# Editing a nanobody against a bacterial helix-turn-helix domain

The starting design is a 126-residue nanobody that meets its target, a bacterial helix-turn-helix domain protein, with all three CDR loops. The binding outcomes here, like the structures, are predictions with no laboratory measurement behind them.

Target: MPVIDVKATGNNIKNIIRSKGFKISDVQARCGFNTPQAIFKWMRGDAVPTIDNLIILADMFDTPIDKIIIVTRI

Starting design: DVQLVESGGGLVQAGGSLRLSCAASGFTFRGYAMYWGRQAPGKGREWVSGISSLGSRTAYASSVKGRFTISRDNAKNTLYLQMNNLKPEDTALYYCVKGDPRPPISLSGIGPNSYWGQGTQVTVSS

This is the structural model for those sequences.
Amino acid sequence: MPVIDVKATGNNIKNIIRSKGFKISDVQARCGFNTPQAIFKWMRGDAVPTIDNLIILADMFDTPIDKIIIVTRI
Amino acid sequence: DVQLVESGGGLVQAGGSLRLSCAASGFTFRGYAMYWGRQAPGKGREWVSGISSLGSRTAYASSVKGRFTISRDNAKNTLYLQMNNLKPEDTALYYCVKGDPRPPISLSGIGPNSYWGQGTQVTVSS
Repeated sequence: MPVIDVKATGNNIKNIIRSKGFKISDVQARCGFNTPQAIFKWMRGDAVPTIDNLIILADMFDTPIDKIIIVTRI
Repeated sequence: DVQLVESGGGLVQAGGSLRLSCAASGFTFRGYAMYWGRQAPGKGREWVSGISSLGSRTAYASSVKGRFTISRDNAKNTLYLQMNNLKPEDTALYYCVKGDPRPPISLSGIGPNSYWGQGTQVTVSS
């Protein structure tokens, strides 16, 4: 059964932000968030970005959604 | 405040070339897909070209493909349009466009909530 690895997805988002030279504040601004808390939740593995947020991240990072989310089988 | 300032327009003979520039400020330029749009006299605004945030993907309207090249320099916060083999039908006010941040659209179109600059006039004489 395919499932999103929430922890690995969060770590991947963190790594993309760093490797592509973005700041957390850049992601916050792009998503229209008043605080960075949702982004920290993603990076900790406490939440998965919504589909709407994944579309924004893919556009910003110049990276397809399937290279942002990490899927495993259980 | 978002600012997009186009330059490089002018009068040119058919077959000639121009290079348009757009200086961007007030936002994280490298985080957005960017576009060129144009408006010919008596017509509506038209998508010309798009480039992804980091420059890995580009798209062109069929009418300009092979003649125009979009590029960006994220270190200088600058968008470019190299226009070669210009035709009288390319006469228009050319706009730099910052893509709609939410939701973004494909490179092959400009969303309704996109930010447009003031434009630079390109006039191609026959």

Numbering is sequential along each chain. CDR1 lies along the target's Lys20 to Arg30, CDR2 gathers around its Asp62, and CDR3 reaches its Arg30 and Ile56. Each variant is compared with the parent sequence, the best design so far, and its edits are kept only if it outperforms that parent.

## 1. What does Arg102Tyr do?

CDR3's Arg102 hydrogen-bonds to the backbone of target Arg30 and rests against Cys31, Gly32 and Ile56. The variant ranks lower. Tyrosine keeps only the Gly32 contact, perhaps because its rigid ring cannot follow arginine's path.

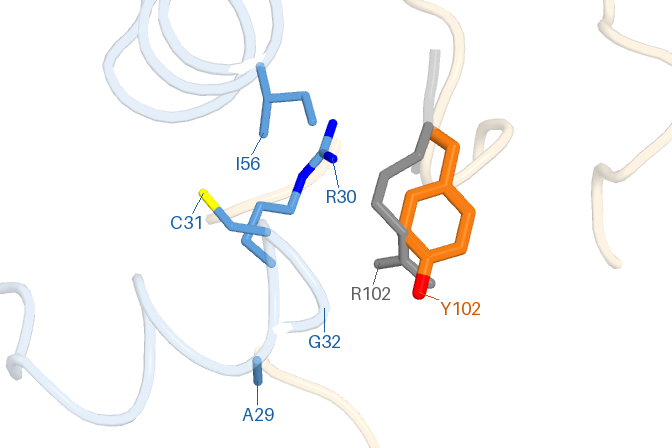
Arg102Tyr near target Arg30, Gly32 and Ile56, with the old side chain gray, the new one orange and the target blue. The close-ups each come from a single predicted structure, whose polar contacts are dashed; the text goes by what most predictions agree on, which may be fewer bonds.

## 2. How does Pro101Leu fare?

Pro101, also in CDR3, makes a backbone hydrogen bond to target Arg30. The edit is predicted to weaken binding greatly. No reliable pose emerges; leucine may fit poorly or change the loop's shape.

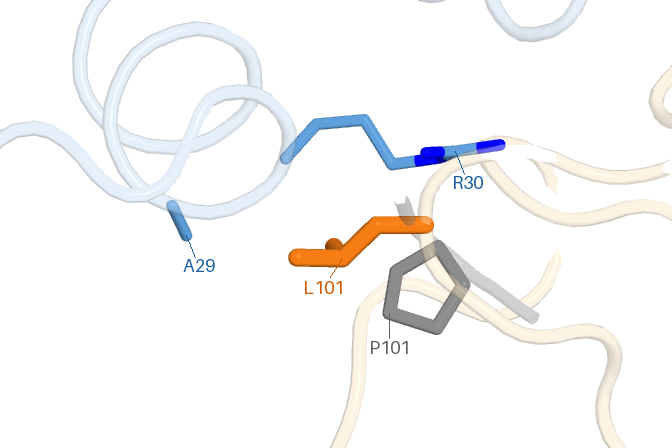
Pro101Leu beside target Ala29 and Arg30.

## 3. What happens with Gly31Phe?

CDR1's Gly31 only grazes target Phe22, Arg30 and Met60. This variant underperforms in silico. Phenylalanine packs against all three and Asp26, and its backbone bonds to target Arg30. The binder's Arg30 gains a salt bridge to Asp26 but loses its bond to Lys20, while binder Thr28 loses its bond to Asp26. The ring probably displaces its neighbors.

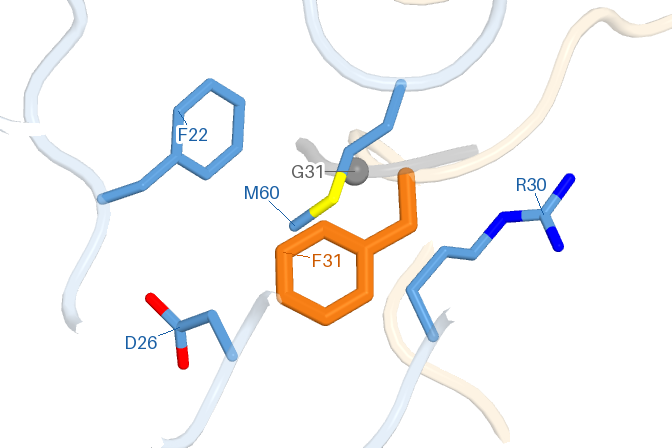
Gly31Phe among target Phe22, Asp26, Arg30 and Met60.

## 4. What about Gly55Asp/Pro101Ser?

CDR2's Gly55 brushes target Asp62, and Pro101 bonds to target Arg30. The pair ranks far lower. Ser101 keeps that backbone bond and Asp55 adds one to Asp62, so the contacts do not explain the drop, and either edit could be responsible.

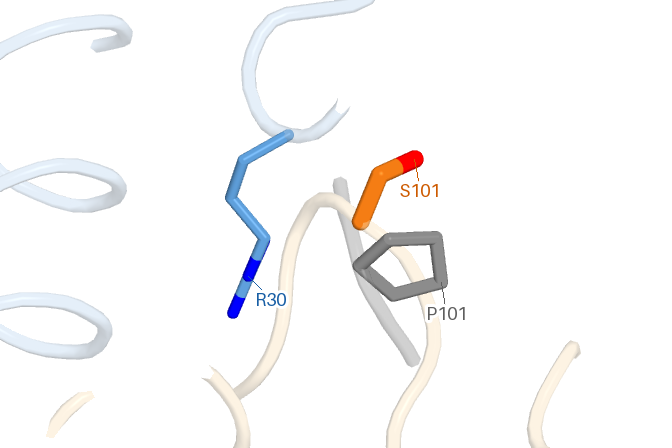
Pro101Ser beside target Arg30.

## 5. How does Leu54Phe compare?

CDR2's Leu54 packs against target Lys20 and Asp62, with a backbone hydrogen bond to the latter. The edit is predicted to strengthen binding and is carried forward. Phenylalanine keeps these contacts and reaches target Phe22, as does binder Thr28. The added aromatic packing seems to outweigh a lost salt bridge between binder Arg57 and target Asp62.

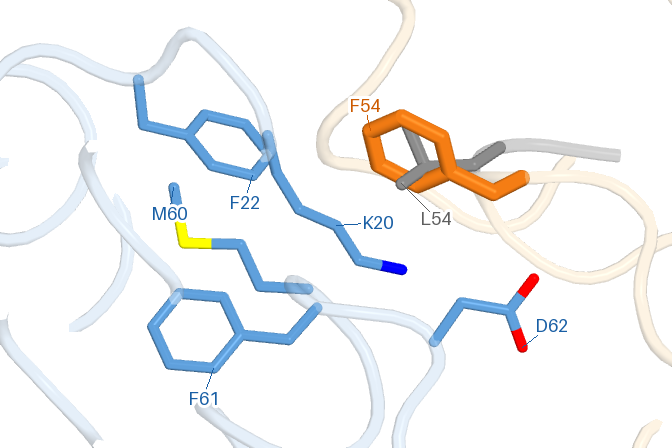
Leu54Phe near target Lys20, Phe22 and Asp62.

## 6. What does Pro101Leu do alongside Phe54?

Pro101 still makes its backbone bond to target Arg30. The variant ranks far below the new parent sequence. Leucine only skims target Ala29, Arg30 and Gly32, and the bond is gone, suggesting a shifted loop. Added packing between binder Arg30 and target Gly21 does not compensate.

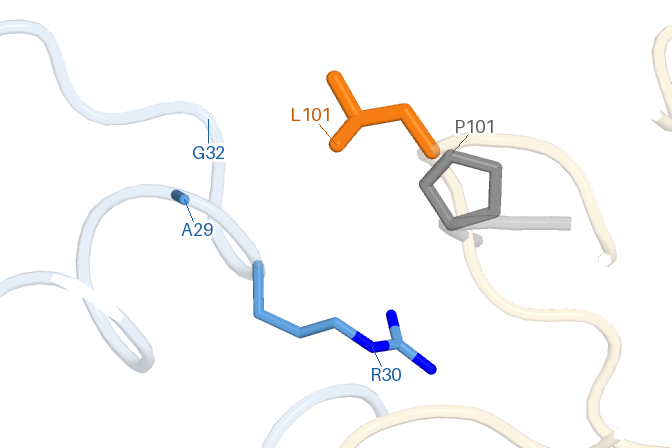
Pro101Leu near target Ala29, Arg30 and Gly32.

## 7. Where does Ser53Asp lead?

CDR2's Ser53 hydrogen-bonds to the backbone of target Asp59 and Met60. Binding is predicted to diminish sharply, and the model finds no dependable pose. Aspartate likely suffers from lacking serine's donor hydroxyl and from placing negative charge near the target's acidic residues.

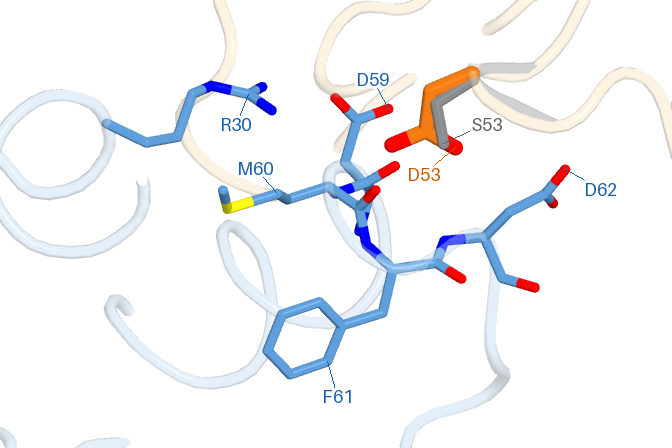
Ser53Asp, overlaid on the parent's pose, near target Asp59, Met60 and Asp62.

## 8. What comes of Arg30Ser/Ser52Tyr?

The binder's Arg30, in CDR1, bonds to the backbone of target Lys20 and Gly21 and leans on Phe22; CDR2's Ser52 bonds to target Asp62. The variant underperforms badly in silico, with no settled placement. Serine may be too short, tyrosine too bulky, or both.

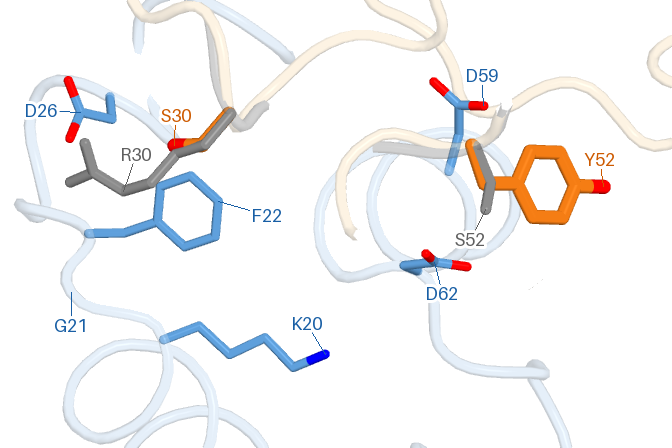
Arg30Ser/Ser52Tyr, overlaid on the parent's pose, near target Lys20, Gly21 and Asp62.

## 9. How does Tyr32Arg/Phe54Tyr rank?

CDR1's Tyr32 lies against target Arg30, and Phe54 against target Lys20, Phe22 and Asp62. The pair ranks much lower, and its pose is uncertain. Arg32 would face another positive charge, while Tyr54 might bury a hydroxyl; their effects cannot be separated.

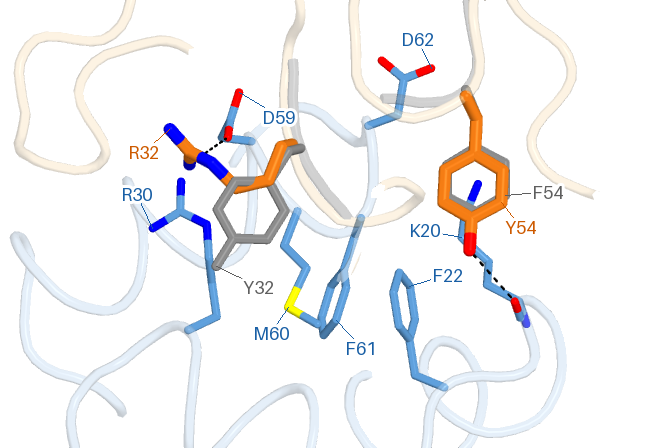
Tyr32Arg/Phe54Tyr near target Lys20, Phe22, Arg30 and Asp62.

## 10. What follows from Phe54Arg/Ser56Lys?

Phe54 packs beside target Lys20, and CDR2's Ser56 bonds to target Asp62 through both backbone and side chain. Together the edits are predicted to weaken binding severely. No convincing pose remains. Positive charge near Asp62 apparently cannot replace the aromatic packing and short hydrogen bond.

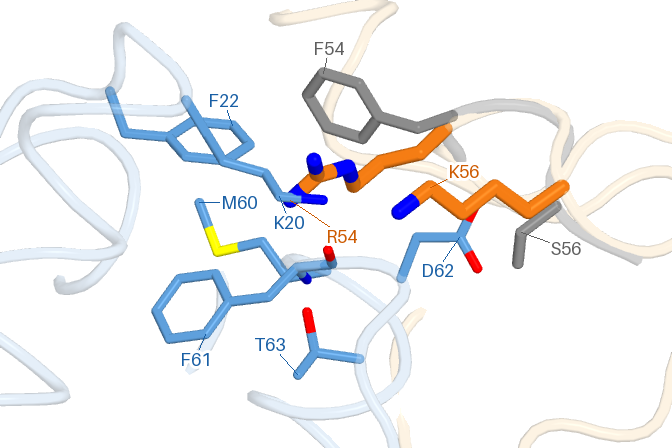
Phe54Arg/Ser56Lys, overlaid on the parent's pose, near target Lys20, Phe22 and Asp62.

## 11. What does Arg30His/Ser53Asn change?

Binder Arg30 holds the backbone of target Lys20 and Gly21, and Ser53 that of target Asp59 and Met60. The variant ranks far lower and lacks a trustworthy pose. Asparagine may crowd serine's spot, though this pair alone cannot assign the cause.

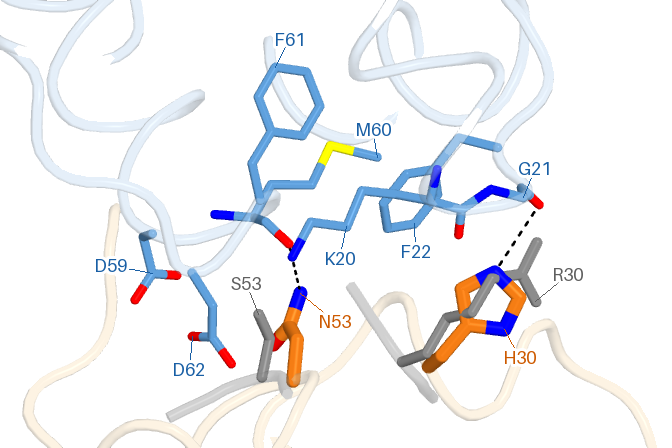
Arg30His/Ser53Asn near target Lys20, Gly21, Asp59 and Met60.

## 12. How does Gly31Leu perform?

In the parent sequence, Gly31 now makes a backbone bond to target Arg30. Leucine underperforms by a wide margin in silico, leaving the placement unresolved. Its branched side chain may fit this space even less well than phenylalanine's flat ring.

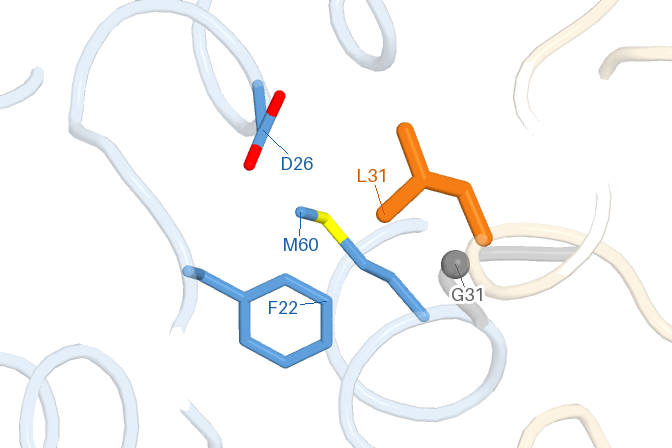
Gly31Leu near target Phe22, Asp26 and Met60.

## 13. What is the effect of Ala33Arg?

CDR1's Ala33 hardly reaches target Asp59. The edit is predicted to boost binding and joins the parent sequence. Arginine forms a salt bridge with Asp59, probably because it has both the length and the charge to engage that acid.

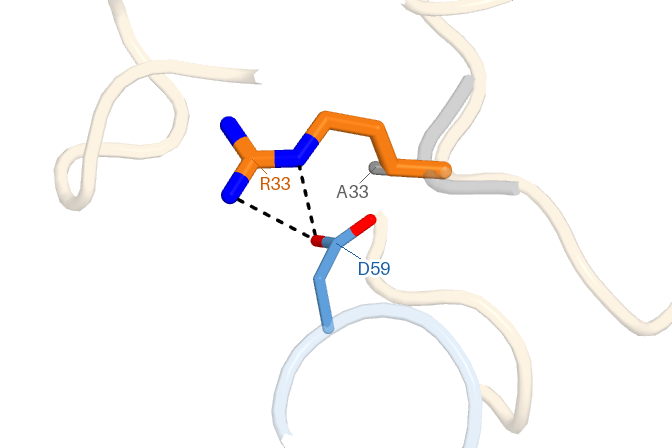
Ala33Arg beside target Asp59.

## 14. Does Tyr32Phe matter?

Tyr32 rests against target Arg30. The variant ranks about level with the parent sequence, so tyrosine stays. Phenylalanine makes the same contact, suggesting that the ring matters more than the hydroxyl.

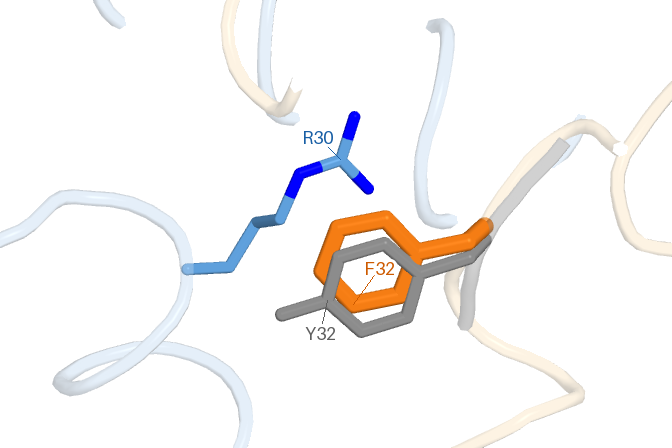
Tyr32Phe beside target Arg30.

## 15. How does Arg30His/Gly31Ala fare?

Binder Arg30 bonds to the backbone of target Lys20 and Gly21 and touches Gly21 and Phe22; Gly31 bonds to target Arg30. The variant outperforms the parent sequence in silico, and both edits are kept. The hydrogen bonds survive, and alanine adds packing against target Phe22 and Met60. Binder Pro101 gains packing on target Arg30, while Thr28 leaves target Phe22.

A methyl group may fill the gap without crowding it, though neither edit can take sole credit. Histidine's presence here also points to Asn53 as the likelier problem in variant 11.

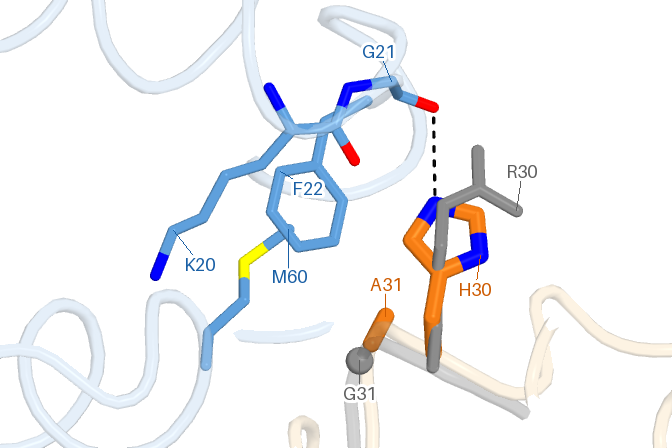
Arg30His/Gly31Ala near target Lys20, Gly21, Phe22 and Met60.

## 16. What happens with Ser53Arg/Arg102Ser?

Ser53 bonds to the backbone of target Asp59 and Met60, while Arg102 now packs only against target Ile56. The pair is predicted to diminish binding greatly, and no credible pose results. Arginine may overfill position 53, although shortening residue 102 could also contribute.

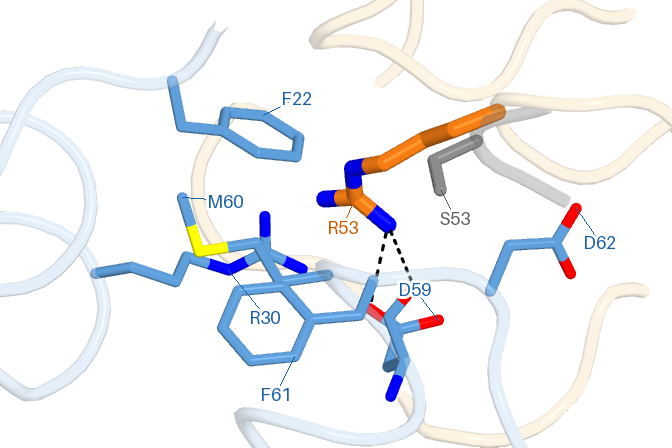
Ser53Arg near target Asp59, Met60 and Asp62.

## 17. What about Pro101Asn?

Pro101 packs against target Arg30 and bonds to it through the backbone. The ranking is essentially unchanged, and proline stays. Asparagine preserves both contacts and adds a bond to the backbone of target Ala29. Proline's ring therefore seems replaceable when the new side chain suits this polar edge.

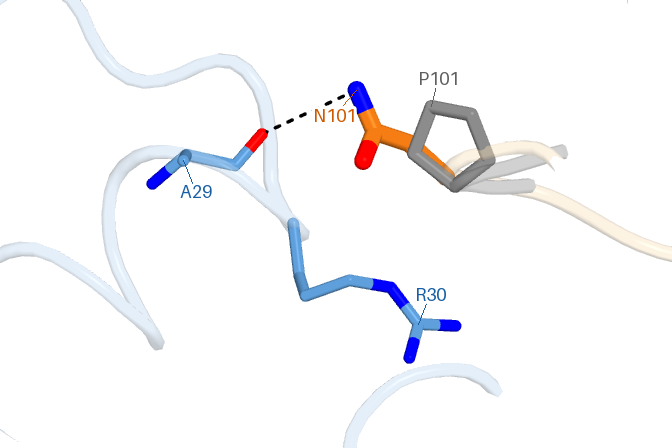
Pro101Asn beside target Ala29 and Arg30.

## 18. Where does Ser52Gly/Pro103Leu land?

Ser52 bonds to target Asp62, and CDR3's Pro103 sits against target Asp59. The variant ranks far lower, with no well-defined pose. Removing the hydroxyl, loosening CDR3, or both could explain it.

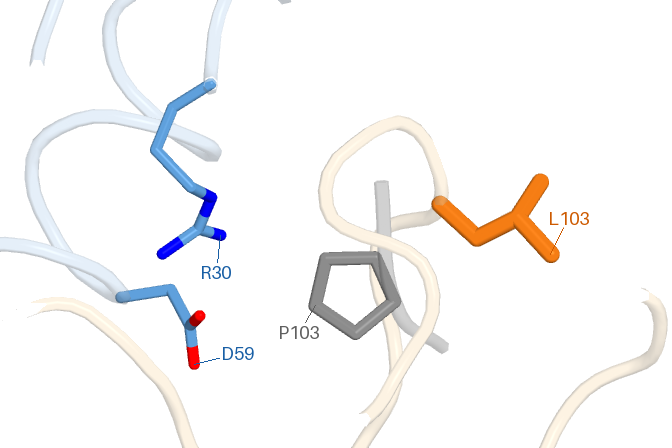
Pro103Leu, overlaid on the parent's pose, near target Arg30 and Asp59.

## What does this target want from a binder?

The best design is variant 15, carrying Arg30His/Gly31Ala/Ala33Arg/Leu54Phe. It ranks far above the start, and its interface is predicted with confidence.

Final design: DVQLVESGGGLVQAGGSLRLSCAASGFTFHAYRMYWGRQAPGKGREWVSGISSFGSRTAYASSVKGRFTISRDNAKNTLYLQMNNLKPEDTALYYCVKGDPRPPISLSGIGPNSYWGQGTQVTVSS

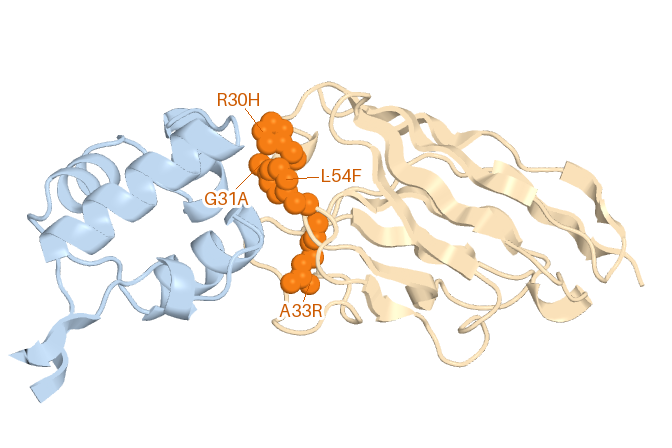
The whole final complex, with the target pale blue, the binder pale orange and side chains that differ from the start as orange spheres.

The predictions favor covering target Phe22 with an aromatic ring at binder position 54 and, as a pair, His30 and a small Ala31. They favor arginine at 33 opposite target Asp59, and an aromatic ring at 32 against target Arg30. Binder serines 52, 53 and 56 supply short hydrogen bonds to target Asp62 and the backbone of Asp59 and Met60, though only Ser53 is tested alone. In CDR3, proline or asparagine at 101 holds target Arg30, and Arg102 covers target Ile56.

The predictions disfavor bulky side chains at binder position 31, leucine at 101, tyrosine at 102 and aspartate at 53. Every variant that replaces one of the three serines ranks far lower.